Side-chain replacements in a minibinder for a DprA winged helix protein

The starting design is a four-helix minibinder that sits mainly against loops of a DprA winged helix domain-containing protein from Oscillospiraceae. All structures and binding outcomes here come from computer prediction, not measurement.

Target sequence: MAQRNNIVFWMWAQQAFGPGSGTPWHIYKSFPGGLEGFYRAGPRCWNRLDYVSEVQTESLAVCTAEEAMARLEYALRLGWQVVTPECEQYPQELRNISDPPAVLYIKGAEPRGLTGPKVAVAGARKALPESLDAARSIGYQLATAGGVVVTGEAVGVDAGVMEGVIAAGGRAVCVLPVDLSSPYMAKTAHLRRRVLEQGGALMTEYFSQRSPAQGGFQLRNRLITGLCPKVVLIQAAEKSGTMIYARHAAGQGRRLYVFPGPEGAGEFAGSRRLLREGAVPVYSGSEVLGTDRAIAMETPTAVKSPEGEPPKKQGLPERQELSFEQQAVLAQLEEGPHTVDELTEGCGMDPGKLLRLLTRMEMQGLIESAPGRRYSRPLKL

Starting binder sequence: MDDFKDEMSRFYIKLYENGNDDEEIIEKIYKNFGKLLSDEELKKFFSLYFDDDAYDIFKEIIK

Predicted starting complex, target first:
């Protein structure tokens, strides 16, 4: 059986029913001969089906299998992967959402090569400094622990989490609301180049879509959550588009984690609501993965400066920029792991300021996350 | 409504690309199109991007 013929019929169906439609999957499962049998049945058959509109019948009729094959050949020449539910590399987590994509276009790593736990991270485009610090830290920690971060292309939290993954030398997947050739979102294009260089991937449901369609961001967001068993939201106002991720996560059965953020900030009103509704509060990527220190953590030496300046010998003296606050945190940790609350009390610092400090210290390799929402001195000797 | 739908979408996408917050985007679209469209038309447009009641809550805030 030619695998390219199977892909062609999925592409043909998707062009008529559109991205986000479950109809191609329904046909594949229920129609005699699957999508190829559906193609051969022709317009008279299609018109009689209650799940095919007259407009869709016209769309199916104007695209031939030869034209769909030409699209496939074009995508392959551009170095794109074309992945359908009949392909072994089709992401397994997407098979169980209510609206699985009929076709994914992928640049970079194959889905099977993206091993490790997948975690979606989303949040505000106008991110507070605390949110950017959290995004970078969480992305760094997830990547260091062998996780694969899935996020979008936007500025703000999306960009911050990619920066963290890149700093860790890790892998990310960026899911796009446009096709793989679109110039959309130039401001973060450099991050996507680095994601590809580090063995990550870009994914989209669109063969050709230069600008986001109406509803295209929300449609794309279902894939970000759908690829991952776990979803982290970093900054959400009460009625922001970021809150839509929470609805997707709930409908898809994904575990929802929320960074609590600074007290009283309106930018976190939606985050606080989700926490009241049962979302899990998190401050670090290690907490998201729920692994003990031996499994979740690598020595930070590999990620501080992979090729530039070698990591300093890990002497505090070589990092002569240690502030009084950084020294106070390290002194507290001499006695063992401490929670954020314990460090706040012990150092006498504003909790928001402390969280930013801890984030930076962890990225610098001065401290590590530990089980139970604690921080410790690095395990490595 | 359809006359402005494409223009509102392009405006939304541009603001999104620039990093504008969802509340800022709603406010700017309301300012530029609020006299041209009914609240129901604007709410329908925003439902493509937000929760069903986000526009109503935002509108109370800017009042």
């Amino acid at each position: 059986m030619a695998q390219r013929n199977n892909i062609v019929f999925w592409m043909w169906a998707q062009q008529a029913f559109g991205p986000g439609s479950g109809t191609p999957w329904h046909i594949y499962k229920s129609f005699p001969g699957g999508l190829e049998g559906f193609y051969r049945a022709g317009p008279r058959c299609w018109n009689r089906l209650d799940y095919v509109s007259e407009v869709q019948t016209e769309s199916l009729a104007v695209c031939t299998a030869e034209e769909a094959m030409a699209r496939l050949e074009y995508a392959l020449r551009l170095g794109w992967q074309v992945v359908t539910p009949e392909c072994e590399q089709y992401p397994q987590e997407l098979r169980n959402i209510s609206d699985p994509p009929a076709v994914l276009y992928i640049k970079g790593a194959e889905p099977r090569g993206l091993t490790g736990p997948k975690v979606a991270v989303a949040g505000a485009r106008k991110a507070l400094p605390e949110s950017l610090d959290a995004a970078r830290s969480i992305g760094y920690q997830l990547a260091t622990a062998g996780g694969v971060v899935v996020t979008g292309e936007a500025v703000g939290v999306d960009a911050g989490v990619m920066e963290g993954v890149i700093a860790a030398g890790g892998r990310a997947v960026c899911v796009l609301p446009v096709d793989l050739s679109s110039p959309y979102m130039a401001k973060t294009a450099h991050l996507r180049r680095r994601v590809l260089e580090q063995g990550g991937a870009l994914m989209t449901e669109y063969f050709s879509q230069r600008s986001p369609a109406q509803g295209g961001f929300q449609l794309r967001n279902r894939l970000i959550t759908g690829l991952c068993p776990k979803v982290v939201l970093i900054q959400a106002a009460e009625k922001s588009g970021t809150m839509i991720y929470a609805r997707h996560a709930a409908g898809q059965g994904r575990r929802l984690y929320v960074f609590p953020g600074p007290e009283g900030a309106g930018e976190f009103a939606g985050s606080r609501r989700l926490l009241r509704e049962g979302a899990v509060p998190v401050y670090s990527g290690s907490e998201v993965l729920g692994t003990d220190r031996a499994i979740a953590m690598e020595t930070p030496t590999a990620v501080k400066s992979p090729e530039g300046e070698p990591p300093k010998k890990q002497g505090l003296p070589e990092r002569q920029e240690l502030s009084f606050e950084q020294q106070a945190v390290l002194a507290q940790l001499e006695e063992g792991p401490h929670t954020v609350d314990e460090l706040t009390e012990g150092c006498g610092m504003d909790p928001g300021k402390l969280l930013r400090l801890l984030t930076r210290m962890e990225m610098q390799g001065l401290i590590e996350s530990a089980p139970g929402r604690r921080y410790s001195r690095p395990l490595k000797l | 409504m359809d006359d402005f739908k494409d223009e509102m979408s392009r405006f939304y996408i541009k603001l999104y690309e620039n990093g504008n917050d969802d509340e800022e985007i709603i406010e700017k679209i309301y300012k530029n199109f609020g006299k041209l469209l009914s609240d129901e038309e604007l709410k329908k447009f925003f439902s493509l991007y937000f929760d069903d009641d986000a526009y109503d809550i935002f509108k109370e805030i800017i009042k």

Residues numbered up to 63 are the binder's, and higher numbers are the target's. In helix 1, Tyr12 and Tyr16 rest on target Phe217, as does Tyr49 in helix 3. Asp22 and Glu24 in helix 2 form salt bridges with Arg125 and Lys126, while helix 4 meets Lys239. Each candidate is compared with the reference, the best design so far.

Candidate 1. Problem: Glu17 in helix 1 lies against target Tyr184 and Met185, and Phe50 in helix 3 grazes Gln218 and Ile244. Would glutamine in place of Glu17 and histidine in place of Phe50 be a predicted step backward? Solution: No, more like standing still, so the reference stays. Gln17 keeps the packing and hydrogen-bonds to the Tyr184 backbone, while His50 remains peripheral. Similar side-chain sizes may explain the tie.

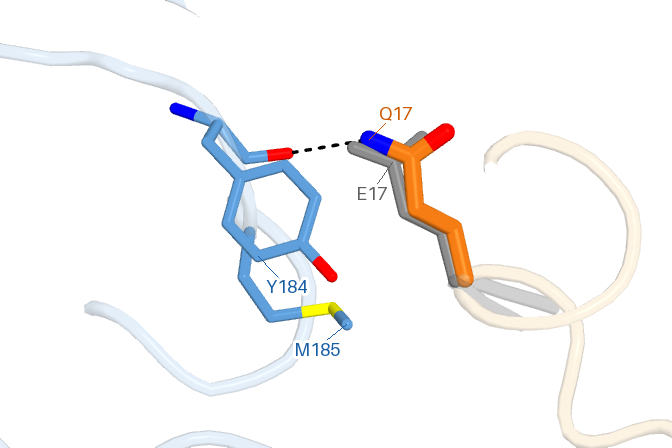
Glutamine in place of Glu17 beside Tyr184 and Met185, with the old side chain gray, the new one orange and target residues blue. Here and below, any dashes link polar atoms that lie close in one sampled model; only those that persist from model to model count as bonds in the text.

Candidate 2. Problem: Ser9 in helix 1 hydrogen-bonds to target Gln214, and Ser47 in helix 3 brushes Gln218. With glutamate in place of Ser9 and asparagine in place of Ser47, does predicted binding go down? Solution: Yes, it goes down. No reliable pose emerges, so the cause is uncertain, though longer side chains may fit poorly here.

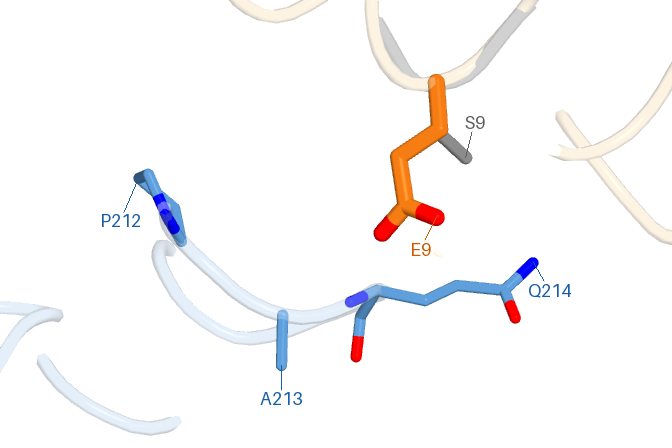
Glutamate in place of Ser9, with target Pro212, Ala213 and Gln214.

Candidate 3. Problem: Glu17 contacts target Tyr184 and Met185, and Leu48 in helix 3 contacts Gln214. Do arginine in place of Glu17 and histidine in place of Leu48 enhance predicted binding? Solution: No, they reduce it sharply, and the binder cannot be placed with confidence. A long, positive side chain may suit the largely nonpolar Tyr184 and Met185 patch badly, but His48 could equally be responsible.

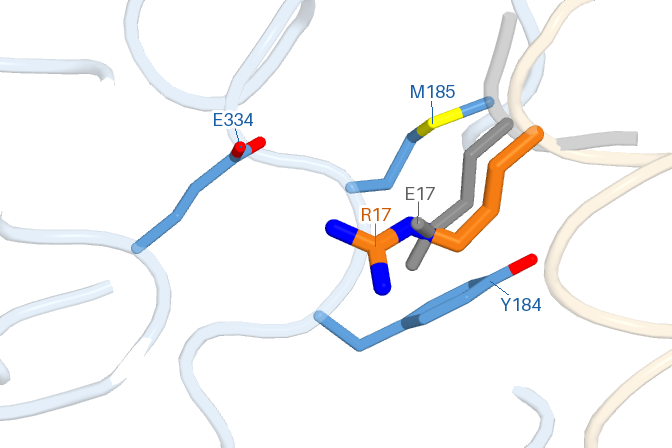
Arginine in place of Glu17, with target Tyr184, Met185 and Glu334.

Candidate 4. Problem: Glu17 rests on target Tyr184 and Met185, and Asp51, in the loop after helix 3, forms a salt bridge with Arg247. How does predicted affinity change with threonine in place of Glu17 and glycine in place of Asp51? Solution: It rises, and this becomes the reference. Thr17 keeps the packing without a charge, which may suit the patch. Gly51 only skims Gln218, but binder Asp53 switches its salt bridge from Lys239 to Arg247, and Asp21 gains hydrogen bonds to the backbone of Arg125 and Lys126.

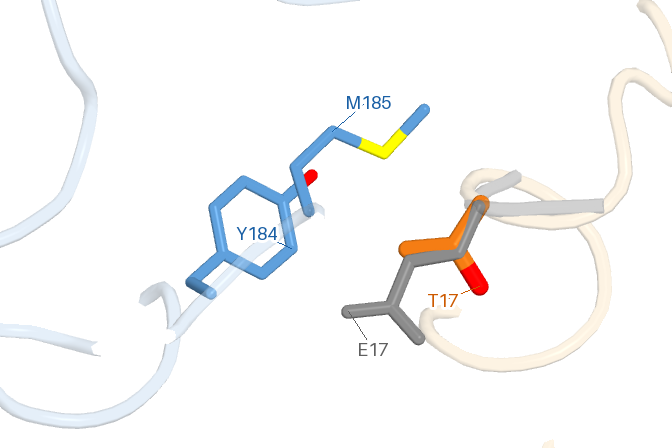
Threonine in place of Glu17, with target Tyr184 and Met185.

Candidate 5. Problem: Thr17 touches target Tyr184 and Met185, and Tyr49 touches Gln214 and Phe217. Would valine in place of Thr17 and tryptophan in place of Tyr49 be worth keeping? Solution: Yes, predicted binding improves, and both are carried forward. Val17 holds the same contacts, Trp49 also reaches Ala213, and Tyr16 gains Met185, though Ser9 loses its hydrogen bond. More nonpolar surface at either site plausibly helps.

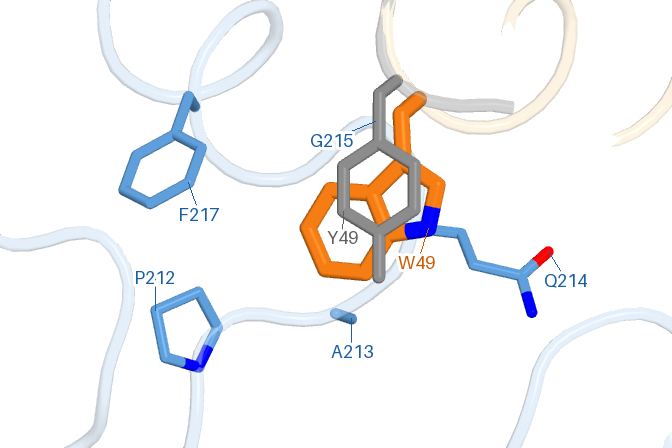
Overlay of tryptophan in place of Tyr49, with the target stretch from Pro212 to Gly215 and Phe217.

Candidate 6. Problem: Ser9 now lacks a steady partner, and Trp49 covers target Ala213, Gln214 and Phe217. Assuming aspartate in place of Ser9 and methionine in place of Trp49, is binding predicted to drop? Solution: No, it stays about level, and the reference stands. Asp9 hydrogen-bonds to Gln214, perhaps offsetting the much lighter contact made by Met49.

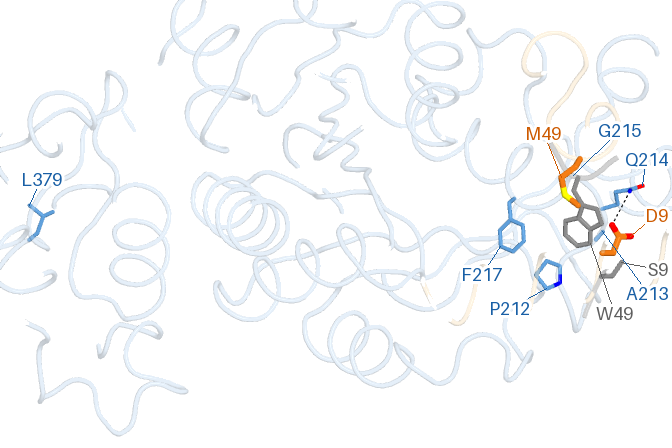
Methionine in place of Trp49 and aspartate in place of Ser9, with target Ala213, Gln214, Gly215 and Phe217.

Candidate 7. Problem: Ile13 in helix 1 sits on target Pro212, and Phe50 grazes Gln218. Would leucine in place of Ile13 and glutamate in place of Phe50 be a step backward? Solution: Yes, predicted binding worsens. Leu13 adds contact with Phe217 and Glu50 stays marginal, but the hydrogen bonds from Tyr16 to Arg220 and from Asn18 to Lys187 disappear. Leucine's different branching may shift helix 1.

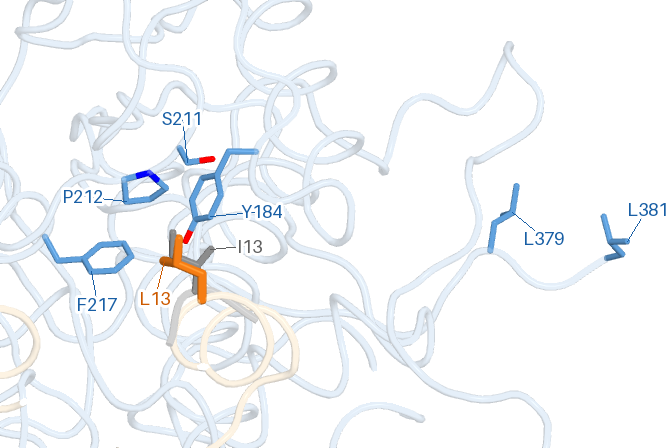
Leucine in place of Ile13, with target Tyr184, Pro212 and Phe217.

Candidate 8. Problem: Ile13 meets target Pro212, and Gly19, in the loop after helix 1, shares a backbone hydrogen bond with Lys126. With tryptophan in place of Ile13 and glutamine in place of Gly19, does predicted binding go down? Solution: Yes, steeply, leaving no trustworthy pose. Tryptophan may be too bulky, or the loop may need glycine's flexibility.

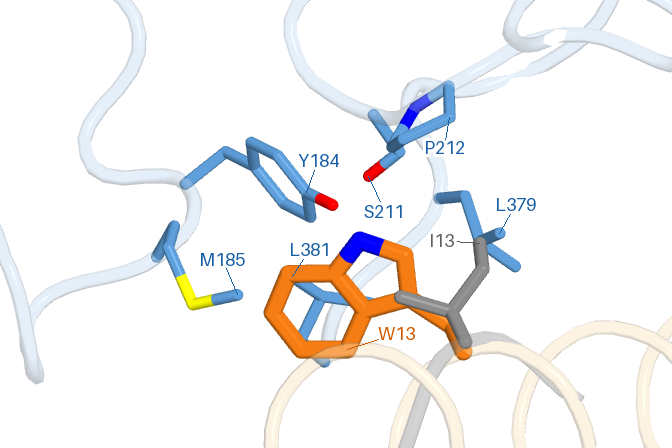
Overlay of tryptophan in place of Ile13, with target Tyr184, Met185 and Pro212.

Candidate 9. Problem: Tyr16 nestles among target Arg125, Ala154, Met185 and Phe217 and hydrogen-bonds to Arg220. Asp22 pairs with Arg125, touches Ser240 and hydrogen-bonds to the Gly241 backbone. Do alanine in place of Tyr16 and asparagine in place of Asp22 enhance predicted binding? Solution: No, they greatly reduce it, and the pose is uncertain. Removing both a well-packed ring and a paired charge probably strips away central anchors.

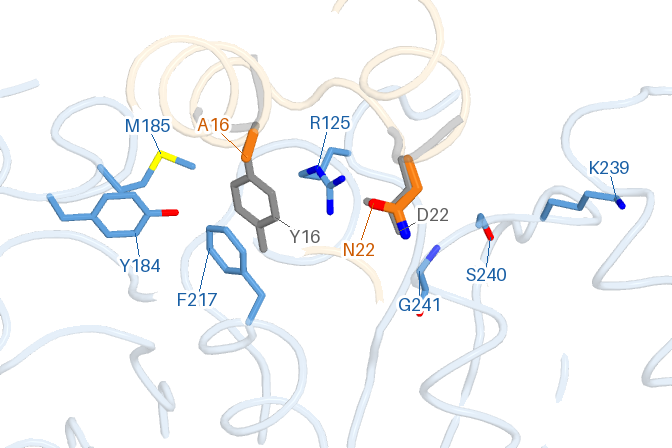
Overlay of alanine in place of Tyr16 and asparagine in place of Asp22, with target Arg125, Met185, Phe217 and Gly241.

Candidate 10. Problem: Phe11 in helix 1 has no lasting target contact, and Glu60 in helix 4 lies against Lys239 in a salt bridge. How does predicted affinity change with leucine in place of Phe11 and aspartate in place of Glu60? Solution: It rises, giving a new reference. Leu11 makes no steady contact either, and Asp60 keeps the bridge. Elsewhere, Trp49 gains a backbone hydrogen bond with Gly215, while Tyr16 and Asp21 shed some contacts. These shifts do not clearly explain the gain.

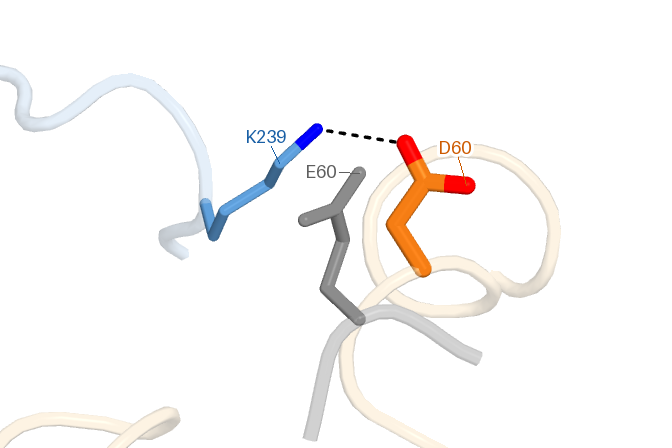
Overlay of aspartate in place of Glu60, with target Lys239.

Candidate 11. Problem: Lys5 in helix 1 brushes target Gln214, and Asp56 in helix 4 brushes Arg247. Would leucine in place of Lys5 and arginine in place of Asp56 be worth keeping? Solution: No, predicted binding declines. Leu5 settles against Gln214, but Arg56 finds no steady partner, and Asp53 loses its backbone hydrogen bond to Arg247. Repulsion between the arginines may contribute.

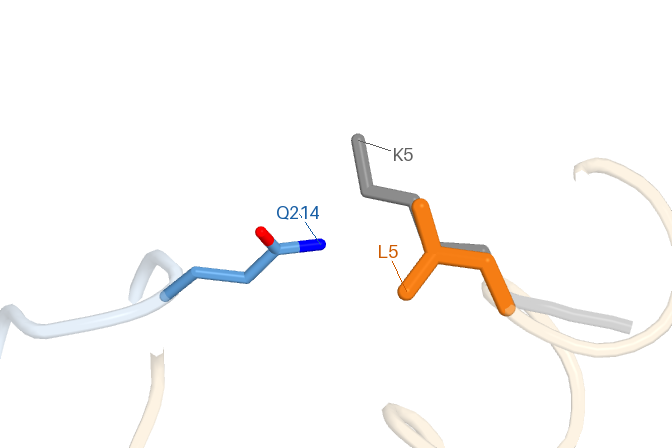
Leucine in place of Lys5, with target Gln214.

Candidate 12. Problem: Ser9 has no steady partner, and loop residue Asp21 hydrogen-bonds to the backbone of target Lys126. Assuming isoleucine in place of Ser9 and glutamine in place of Asp21, is binding predicted to drop? Solution: Yes, by a lot. Ile9 gains no partner, Gln21 bonds to the backbone of both Arg125 and Lys126, and binder Ala54 leaves Ile244. The contacts hardly explain so large a fall, though losing negative charge beside basic residues may matter.

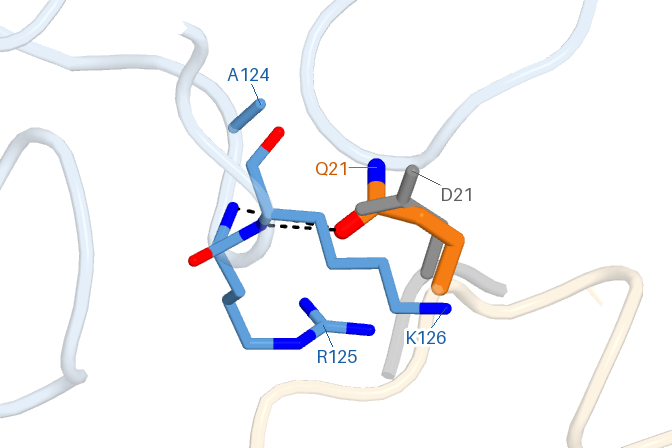
Glutamine in place of Asp21, with target Ala124, Arg125 and Lys126.

Candidate 13. Problem: Tyr16 contacts target Arg125, Met185 and Phe217 and hydrogen-bonds to Arg220, while Leu48 leans on Gln214. Would phenylalanine in place of both Tyr16 and Leu48 be a step backward? Solution: Yes, predicted binding worsens. Phe16 adds Ala154 and Tyr184 but lacks the hydroxyl to bond with Arg220, a plausible cost. Phe48 still meets Gln214, and its bulk may also hurt.

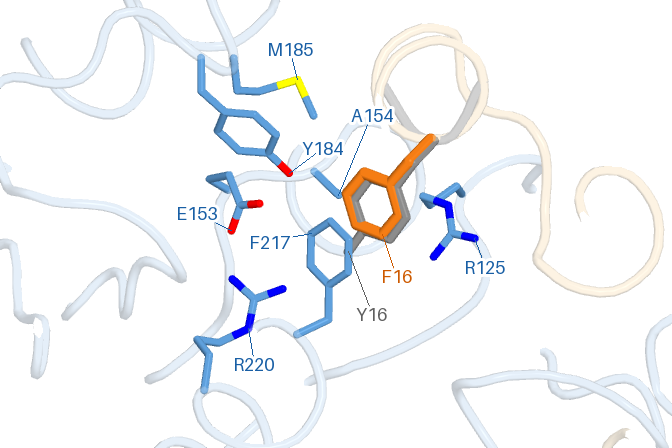
Phenylalanine in place of Tyr16, with target Arg125, Ala154, Tyr184, Met185, Phe217 and Arg220.

Candidate 14. Problem: Leu48 leans on target Gln214, and Asp53, at the start of helix 4, makes a backbone hydrogen bond to Arg247. With glycine in place of Leu48 and proline in place of Asp53, does predicted binding go down? Solution: No, it goes up, and this becomes the reference. Gly48 only skims Gln214 and Gly215, Pro53 rests on His248, and the Asp52 backbone bonds to Gln218. Proline may steady the helix's first turn, and less bulk at 48 may ease the fit.

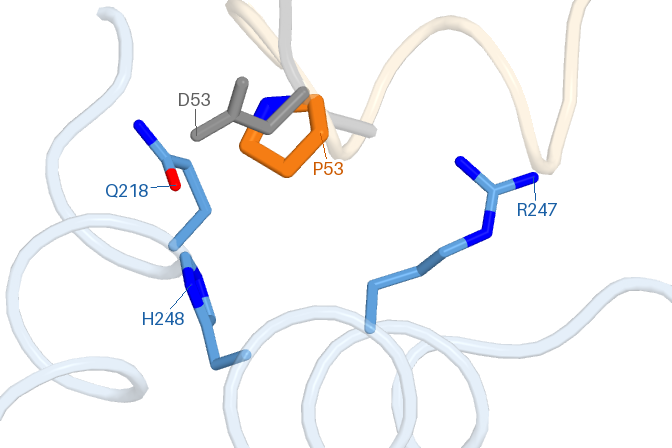
Proline in place of Asp53, with target Gln218, Arg247 and His248.

Candidate 15. Problem: Tyr12 rests on target Phe217, and Glu24 forms a salt bridge with Lys126. Do aspartate in place of Tyr12 and arginine in place of Glu24 enhance predicted binding? Solution: No, they reduce it severely, and no dependable pose remains. Likely causes are the lost ring contact and a positive charge facing Lys126.

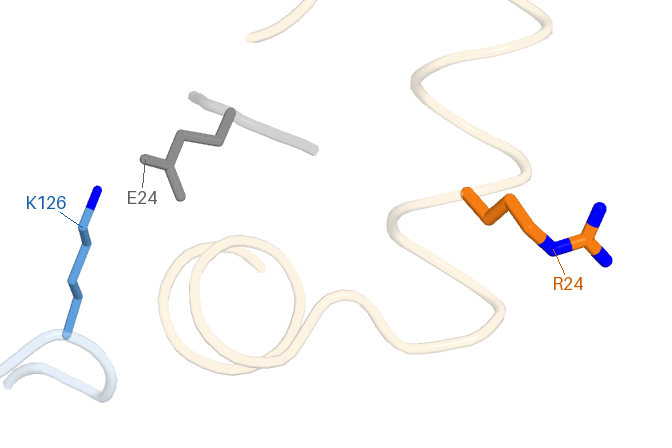
Overlay of arginine in place of Glu24, with target Lys126.

Candidate 16. Problem: Lys5 now lies along target Gln214 and hydrogen-bonds to it, while Phe50 grazes Gly215 and Gln218. How does predicted affinity change with glutamine in place of Lys5 and methionine in place of Phe50? Solution: It falls. The Met50 backbone bonds to Gln218, but Gln5 hardly reaches Gln214 and Tyr16 loses its bond to Arg220, which may outweigh that gain.

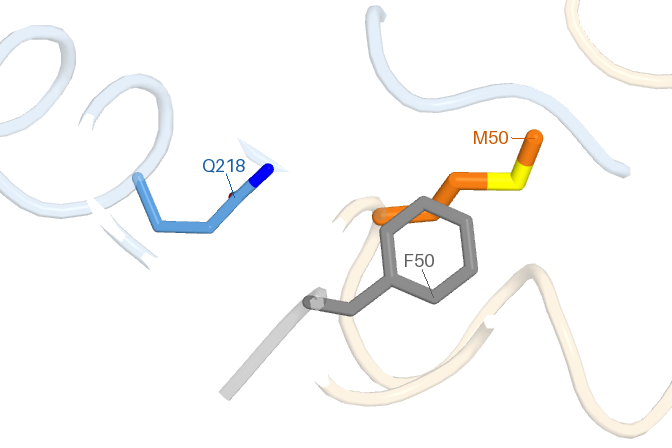
Methionine in place of Phe50, with target Gln218.

Candidate 14 is the best overall, with a confidently modelled interface and far better predicted binding than the start. It carries Leu11, Val17, Gly48, Trp49, Gly51, Pro53 and Asp60.

Final binder sequence: MDDFKDEMSRLYIKLYVNGNDDEEIIEKIYKNFGKLLSDEELKKFFSGWFGDPAYDIFKDIIK

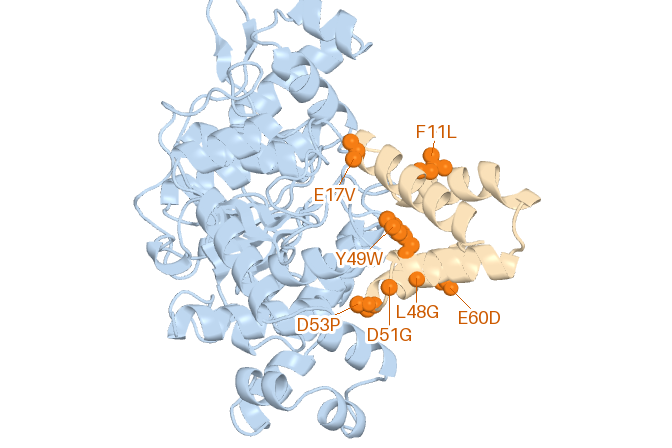
The whole final complex, with the target pale blue, the binder pale orange and side chains that differ from the start as orange spheres.

Because replacements came in pairs, each position's role is an inference. The predictions favor a nonpolar center: Tyr12, Tyr16 and Trp49 on target Phe217, Ile13 on Pro212, and a small, branched residue at 17 on Tyr184 and Met185. Tyr16 also supplies a hydroxyl for Arg220, although methionine at 49 is tolerated alongside Asp9.

Around that center, they favor acidic residues at 22, 24 and 60 facing target Arg125, Lys126 and Lys239, with Asp21 nearby and Lys5 on Gln214. Glycines at 48 and 51 and proline at 53 accompany a helix 4 whose Ala54, Ile57 and Phe58 cover the target surface from Lys239 to Arg247. They disfavor bulky rings at 13 or 48, removing the ring at 12 or 16, and arginine at 17, 24 or 56.